A methionine lies partway along a strip of valines, isoleucines and alanines on the helices of this target, a methyl-accepting transducer domain-containing protein from Alphaproteobacteria. Facing that strip is a helical minibinder of 93 residues.

Target sequence: MSISDSIINLATDVKKAADEISTSAQDVQQIGENTLSDTNNSRNSLESAVNEISNLVDAVTQIEQQLKNLQKSLDNVGKVASTIDDIAKQTNLLALNATIEAARAGEAGKGFAVVASEVKALANQTSAATGEIEKTLTELSDQTKVLIEHGSSTVKTAHTVQQSTDTIGNVIDSVQDAINNMGSSIQNIVAKTSDVDKGVVAILDHSKQNESVAA

Starting binder: SGDDDDDRELERLAEKYLRAAADYLRAVLDLHRINLEYLRALRRWLEAIRRGDDDEVEEAAEEIERIERRLARAARRVARLERRLQRIKRAMN

Computed backbone of the complex, before any changes:
Amino acid sequence: MSISDSIINLATDVKKAADEISTSAQDVQQIGENTLSDTNNSRNSLESAVNEISNLVDAVTQIEQQLKNLQKSLDNVGKVASTIDDIAKQTNLLALNATIEAARAGEAGKGFAVVASEVKALANQTSAATGEIEKTLTELSDQTKVLIEHGSSTVKTAHTVQQSTDTIGNVIDSVQDAINNMGSSIQNIVAKTSDVDKGVVAILDHSKQNESVAA
Amino acid sequence: SGDDDDDRELERLAEKYLRAAADYLRAVLDLHRINLEYLRALRRWLEAIRRGDDDEVEEAAEEIERIERRLARAARRVARLERRLQRIKRAMN
């Protein structure tokens, strides 16, 4: 193979490689642009998620305050129920004393004994009703404590999600930086490939001139 | 006679330049192939984040680190071949 044939074959190989680089650069650029669009969509979704989590924390905090106010109200109802129970117990003792005095009065006390018995029954019914109120208050207090614990767990989970959104934001920034750096590299490579192509053309033109002179 | 010797020397340098250019452009094609792998890994990373799949996010991050090391090696090779090509170009002028 002559030197002229070797130069022509090499120049053809270099030109083919330059064409392949141009096509590959366009592919990289297109995928990069699509990926940048996806990062912008991801950032918008992330901003929406941050706002939703902030609203959730605010709502749970308000619910926790209402639950604490409910606990205070349950304590107050408990104090009233205890006072009513004390009154019922005192009424029961008064009715017992009235029953004893009616028995001492014999026949003259029979009407009074019926009334005393009725009052004693009412006192017992009142004490039984306060017992049911106290049982219901215990159940409500336990449920309120569980809801407060769920509220605290929800706020903790929301803070964990907020930390994750910071990490995701850093990933989005890293992807954008990688694509921007890649774009700069492609721009540089395209310029250098153009310089190589000009060198190939110059070599081919000089080779053609030497053939004409040699003839 | 002096002109003939100069023409033969220039043709030898031109062949050397074209061989160096081919080597340089092949290294550039390898770098672009790695860039495409990088873009695909970056897209997988974004998709894993959107799905909330923590295992896939970690796997994609490890893949990206491996590709970044391959990019650094390929970039160094391209730089070496570019310097060789420039030396030959200067010798032709």

Nothing here is measured in an experiment; structures and binding effects alike are computed. Each round mutates the template, meaning the best design so far, and is judged against it. Mutations always refer to the binder.

Problem: Binder Glu15, on the first helix, hydrogen-bonds to target Ser6, while binder Leu85, on the second, grazes target Val196. What do p.Glu15Tyr and p.Leu85Ile do to the interaction?

Solution: They are predicted to loosen it, and the template stays. The variant cannot be placed reliably on the target. Losing the serine hydrogen bond may contribute, but neither mutation is tested alone.

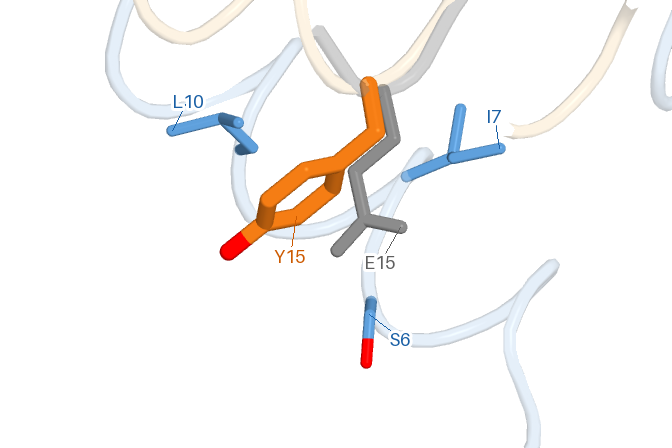
The site of p.Glu15Tyr, with the old side chain gray, the new one orange, and target Ser6, Ile7 and Leu10 blue. Only one of the repeated predictions is pictured each time, with dashes for its possible hydrogen bonds; the discussion ignores those that don't recur across predictions.

Problem: Binder Glu82, on the second helix, rests against target Lys192 and forms a salt bridge with it. Should I prioritize p.Glu82Asp when choosing binders to make?

Solution: There is no particular reason to; predicted binding is about unchanged, so the template stands. The shorter acid keeps the bridge, which probably explains the tolerance, although binder His32 loses touch with target Ala25.

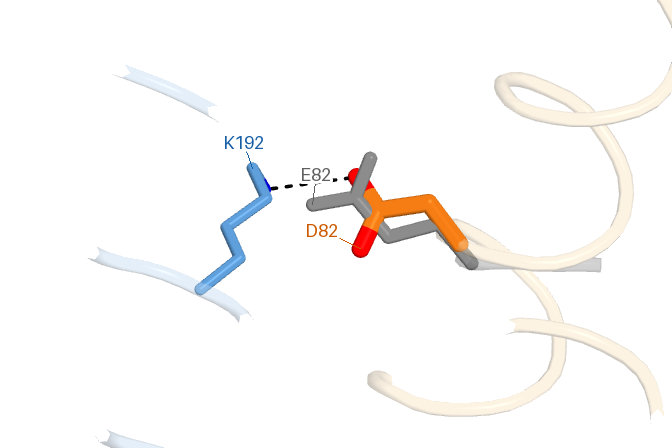
The mutation p.Glu82Asp beside target Lys192.

Problem: Binder Leu18 nestles among target Ile7, Leu10, Ala11 and Ile203, and binder Arg19 leans on that same Leu10. Do p.Leu18Phe and p.Arg19Phe make the association less stable?

Solution: Yes, far less stable in the prediction, and both are dropped. No trustworthy arrangement of the complex emerges. Two rigid rings may crowd this patch, though there are no contacts to confirm it.

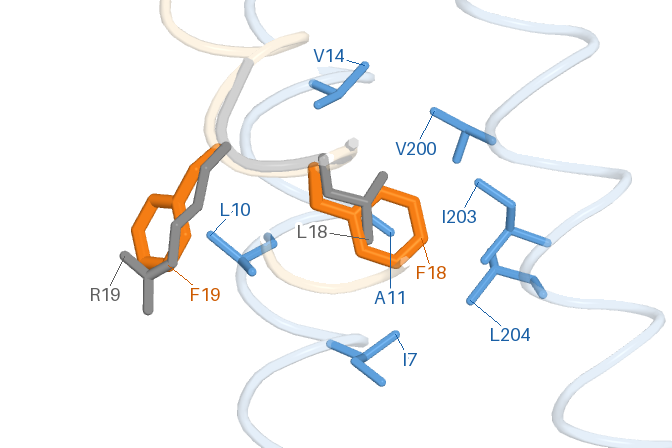
The mutations p.Leu18Phe and p.Arg19Phe near target Ile7, Leu10, Ala11 and Ile203.

Problem: Binder Glu11 lies against target Ile3, and binder Leu85 skims target Val196. What do p.Glu11Asp and p.Leu85Ile do to the interaction?

Solution: Nothing notable; the modelled interaction holds, and the template is kept. Both new residues touch what their predecessors did, while binder His32 loses target Ile189. Since Ile85 is tolerated here, suspicion for the first round leans toward Tyr15.

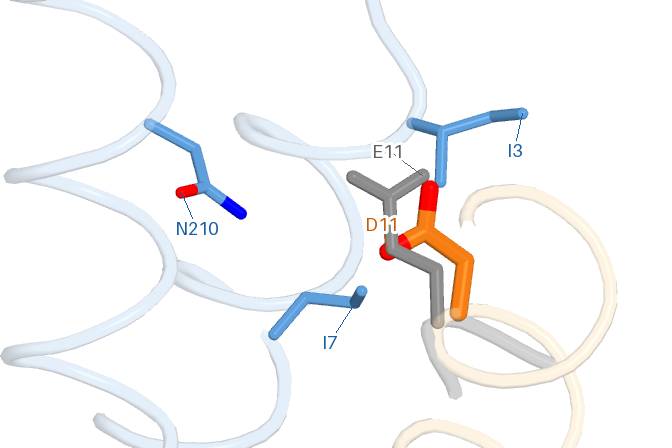
The mutation p.Glu11Asp with target Ile3, Ile7 and Asn210.

Problem: Binder Leu25 sits among target Val14, Ala17, Ala18 and Ile21, and binder Glu11 meets target Ile3. Should I prioritize p.Glu11Thr with p.Leu25Val?

Solution: No, deprioritize the pair; predicted binding falls. The variant's position on the target is uncertain. Valine may be too short for the hollow, and both new residues branch close to the backbone, which helices tend to dislike.

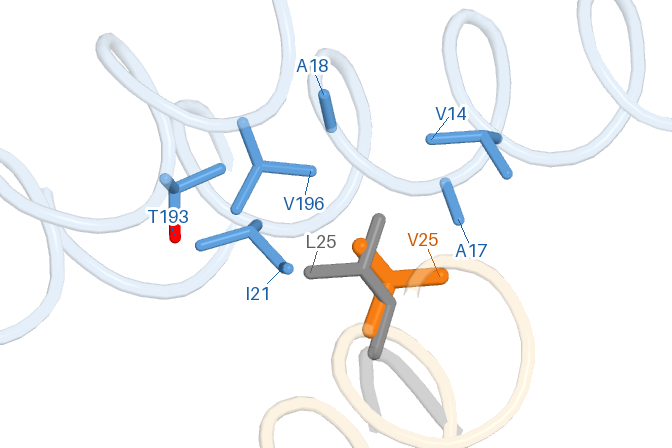
The mutation p.Leu25Val among target Val14, Ala17, Ala18 and Ile21.

Problem: Binder Glu15 hydrogen-bonds to target Ser6, and binder Glu82 pairs with target Lys192. Do p.Glu15Met and p.Glu82Lys make the association less stable?

Solution: Yes, computed stability drops sharply, and the template stays. No dependable bound structure results. Placing lysine opposite lysine plausibly turns attraction into repulsion, but the methionine may share the blame.

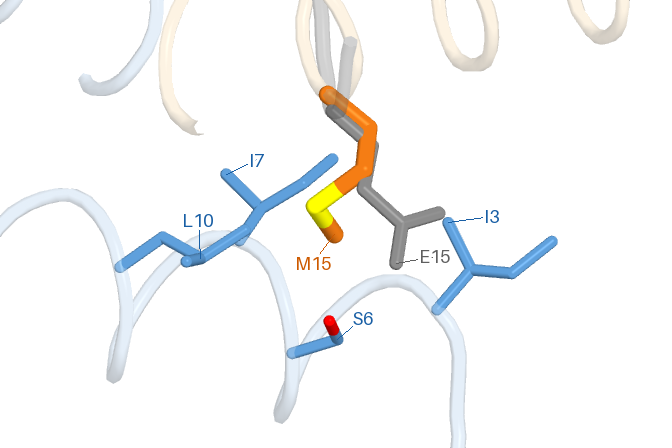
The mutation p.Glu15Met, with the variant laid onto the earlier design's pose, near target Ile3, Ser6, Ile7 and Leu10.

Problem: Binder Arg43 lies against target Thr35, hydrogen-bonds to it, and forms a salt bridge with target Asp38. What does p.Arg43Leu do to the interaction?

Solution: It greatly loosens the predicted interaction, so arginine stays. The complex can no longer be modelled with confidence. Leucine offers neither a charge nor a side-chain hydrogen bond, and this lone mutation suggests that the polar links act as an anchor.

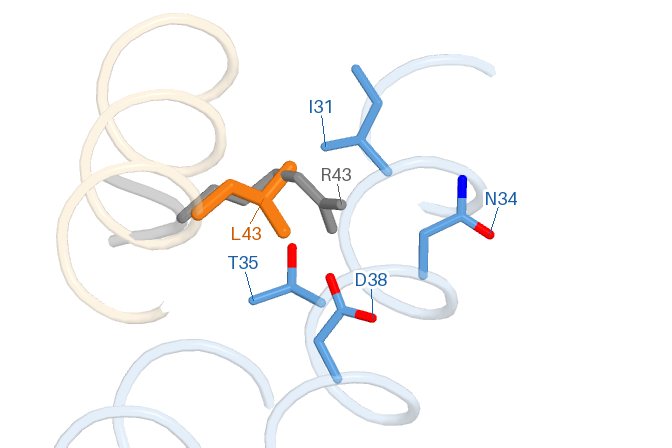
The mutation p.Arg43Leu facing target Ile31, Asn34, Thr35 and Asp38.

Problem: Binder Leu39 touches target Val28, Ile31 and Met182, while binder Glu15 bonds to target Ser6. Should I prioritize p.Glu15Phe with p.Leu39Tyr?

Solution: Not especially; expected binding is about the same, and neither is adopted. Phe15 lies against target Ser6 and Leu10, and Tyr39 adds target Gly32 and Ile179. The added packing may just offset the lost hydrogen bond and the separation of binder Leu46 from target Thr39.

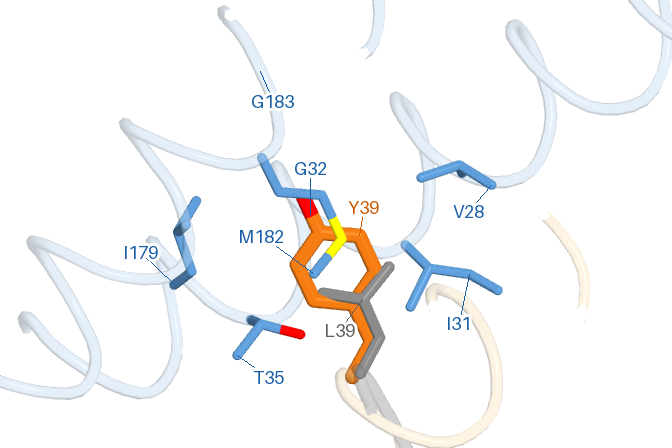
The mutation p.Leu39Tyr among target Val28, Ile31, Gly32, Ile179 and Met182.

Problem: Binder His32, midway along the interface, contacts target Ser24, Ala25 and Ile189. Does p.His32Ile make the association less stable?

Solution: No, the association is predicted to become more stable, and this variant becomes the template. Ile32 touches target Ile21 and Ser24. Binder Leu25 gains target Thr193 and binder Leu36 gains target Asp27, while binder Tyr17 loses target Gly199. A nonpolar side chain probably suits this largely greasy stretch better than a polar imidazole ring.

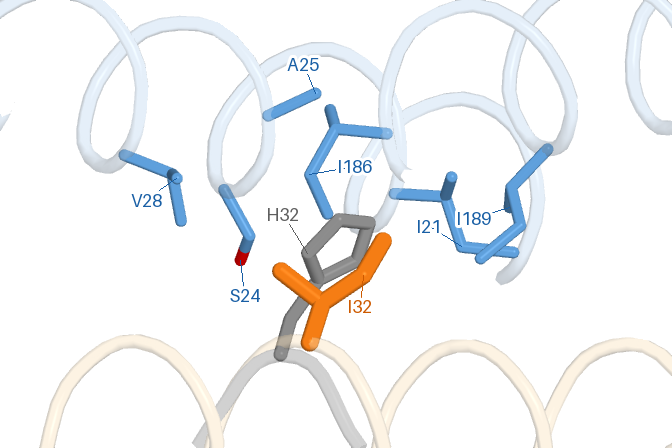
The mutation p.His32Ile near target Ile21, Ser24, Ala25 and Ile189.

Problem: Binder Leu25 now touches target Val14, Ala17, Ala18, Ile21, Thr193 and Val196, whereas binder Asn35 meets target Met182. What do p.Leu25Tyr and p.Asn35Tyr do to the interaction?

Solution: They tighten the modelled interaction, and both enter the template. Tyr25 keeps the leucine's contacts and hydrogen-bonds to the backbone of target Thr193 and Asp197. Tyr35 spreads over target Val28, Met182, Ser185 and Ile186. The rings appear to fill space between the target's helices, with one hydroxyl finding polar partners, but this round cannot divide the credit.

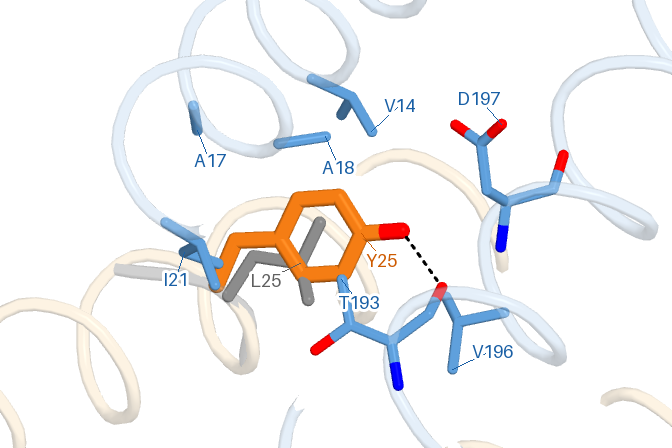
The mutation p.Leu25Tyr among target Val14, Ile21, Thr193, Val196 and Asp197.

Problem: In this template, binder Glu15 only brushes target Ser6 and Leu10, and binder Leu36 rests on target Val28. Should I prioritize p.Glu15Arg with p.Leu36Val?

Solution: No, set them aside; computed binding falls. Arg15 makes only glancing contacts, and Val36 hardly reaches target Val28. Binder Ile32 also loses target Ile21, and binder Leu39 loses target Val28, so thinner central packing is a plausible cause.

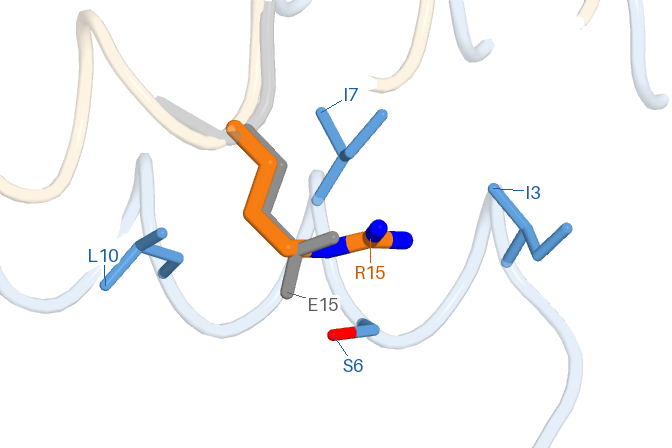
The mutation p.Glu15Arg beside target Ile3, Ser6, Ile7 and Leu10.

Problem: Binder Ala14 touches target Ile203, and binder Leu18 fits among target Ile7, Leu10, Ala11, Val200 and Ile203. Do p.Ala14Tyr and p.Leu18Tyr make the association less stable?

Solution: Yes, predicted stability declines, and the template stands. Tyr14 adds target Ile7 and a hydrogen bond to target His206, while Tyr18 keeps the old contacts and bonds to the backbone of target Val200 and Leu204. Binder Tyr17 loses target Gly199, but the contacts hardly explain the decline. As with Phe18 earlier, a ring may fit poorly here.

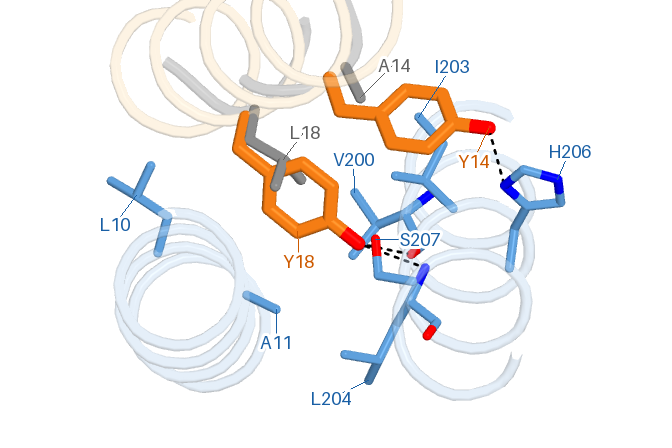
The mutations p.Leu18Tyr and p.Ala14Tyr near target Leu10, Val200, Ile203, Leu204 and His206.

Problem: Binder Leu39 is surrounded by target Val28, Ile31, Ile179 and Met182. What does p.Leu39Trp do to the interaction?

Solution: It is predicted to loosen it severely, so leucine remains. Trp39 reaches target Thr35 but gives up Val28 and Ile179. Binder Leu42 loses target Val175 and Ala178, and binder Arg43 loses its hydrogen bond to target Thr35. The indole seems too bulky to settle without disturbing its neighbours.

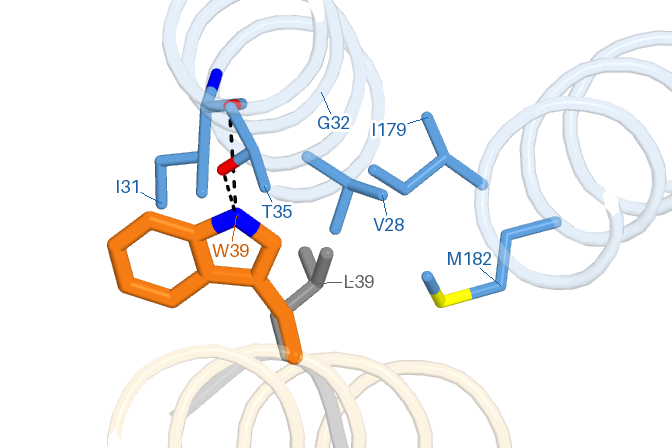
The mutation p.Leu39Trp among target Val28, Ile31, Thr35, Ile179 and Met182.

Problem: Binder Leu18 occupies the patch around target Leu10 and Ile203, and binder Leu46 touches target Thr39 and Val175. Should I prioritize p.Leu18Ile with p.Leu46Ile?

Solution: Nothing argues for it; predicted binding barely moves, and the template is retained. Ile18 preserves the leucine's contacts, Ile46 keeps only target Val175, and binder Tyr35 loses target Ser185. Unchanged size and hydrophobicity probably make these swaps tolerable.

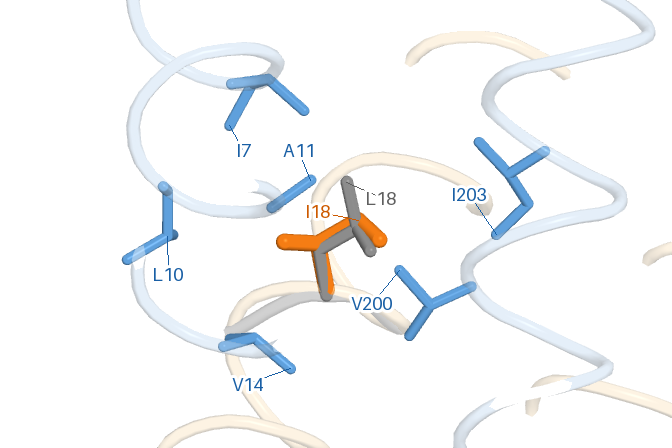
The mutation p.Leu18Ile among target Ile7, Leu10, Ala11, Val200 and Ile203.

Problem: Binder Leu36 leans on target Val28. Does p.Leu36Met make the association less stable?

Solution: No, modelled stability is about the same, and the template keeps leucine. Met36 holds target Val28 and adds Asp27 and Ile31, while binder Leu39 gains target Gly32. The cost of ordering a flexible methionine may cancel its extra reach.

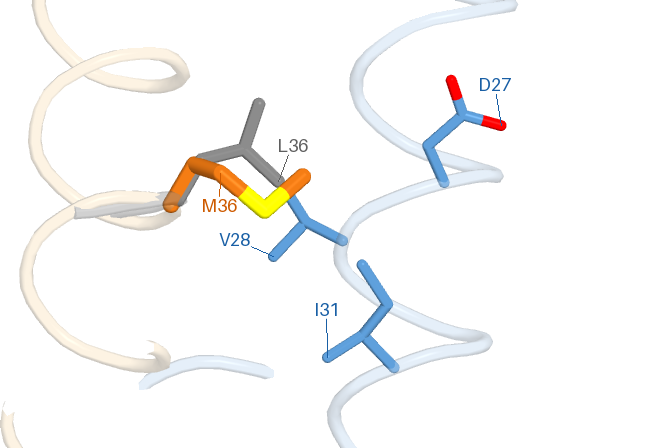
The mutation p.Leu36Met beside target Asp27, Val28 and Ile31.

Problem: Binder Tyr17 covers target Gly199 and Ile203, and binder Leu39 contacts target Val28, Ile31, Ile179 and Met182. What do p.Tyr17Phe and p.Leu39Phe do to the interaction?

Solution: They loosen the computed interaction greatly and are discarded. Both rings keep the old contacts, and Phe39 adds target Gly32 and Thr35. However, binder Tyr24, Leu31 and Ile32 lose target Val196, Ile189 and Ile21, respectively. Phe39 may shift the helix in this template, but Tyr39 is tolerated in an earlier setting, and a cost from Phe17 cannot be excluded.

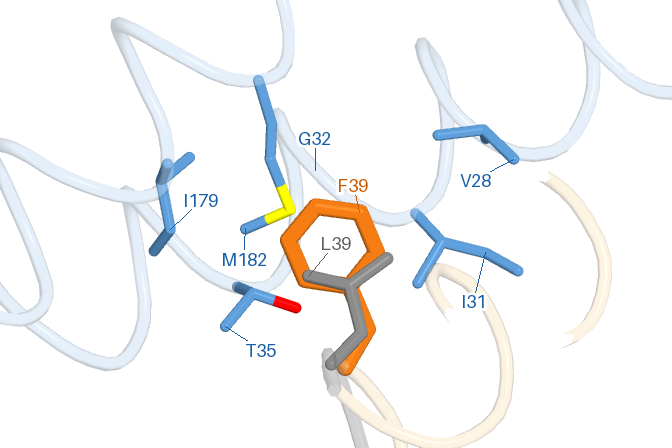
The mutation p.Leu39Phe among target Val28, Ile31, Gly32, Thr35, Ile179 and Met182.

Problem: Binder Ala14 meets target Ile203, and binder Tyr35 spans target Val28, Met182, Ser185 and Ile186. Should I prioritize p.Ala14Arg with p.Tyr35Asp?

Solution: There is no special reason to; expected binding is roughly level, and the template stays. Arg14 adds a hydrogen bond to target His206, Asp35 retains only target Met182, and binder Ile32 gains target Ile186. Gains may balance losses, or Tyr35 may matter less than the Tyr25 introduced with it.

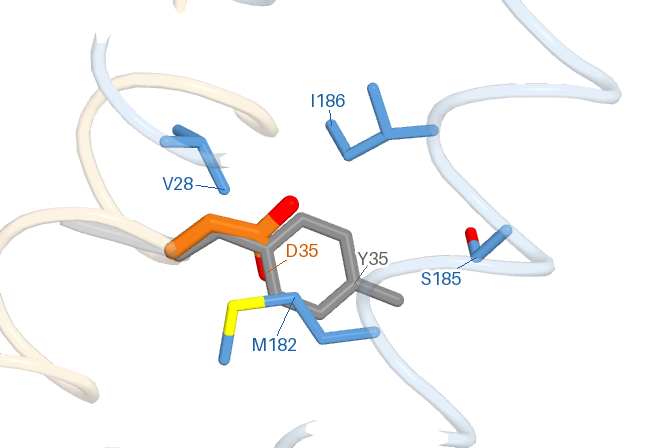
The mutation p.Tyr35Asp near target Val28, Met182, Ser185 and Ile186.

The best design overall carries p.Leu25Tyr, p.His32Ile and p.Asn35Tyr. It is predicted to bind far better than the start, with moderate confidence in its modelled interface.

Final binder: SGDDDDDRELERLAEKYLRAAADYYRAVLDLIRIYLEYLRALRRWLEAIRRGDDDEVEEAAEEIERIERRLARAARRVARLERRLQRIKRAMN

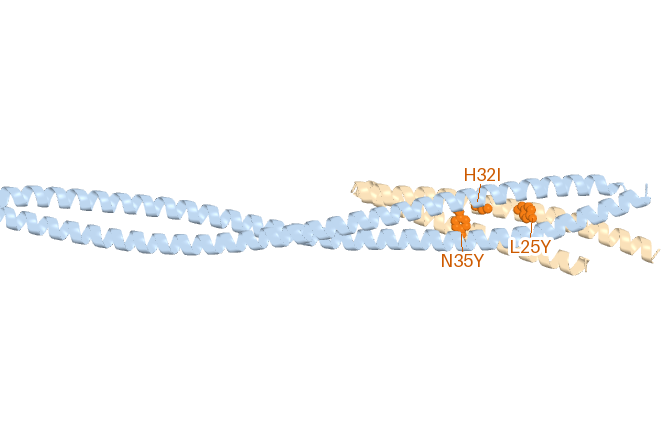
The whole final complex, with the target pale blue, the binder pale orange, and the side chains that differ from the start as orange spheres.

The predictions favor a long, mostly nonpolar helical face laid along the target's helices. At its centre, they favor isoleucine at binder position 32, against target Ile21 and Ser24, and tyrosines at binder positions 25 and 35 as a pair. The first tyrosine reaches the target backbone at Thr193 and Asp197; the second covers target Met182 and may be replaceable. On either side, leucines suit binder positions 18, 36 and 39, with isoleucine tolerated at 18 and methionine at 36. The favored charges are binder Arg43, facing target Thr35 and Asp38, and probably an acid at binder position 82, facing target Lys192.

The clearest things to avoid in the binder are leucine at 43 and tryptophan at 39. Rings at 18, valine at 25 or 36, phenylalanine at 39 and lysine at 82 are also suspect, though each appears only alongside another mutation. Extra contacts alone do not ensure better predicted binding: a larger side chain seems to need room to fit without unsettling the packing around it.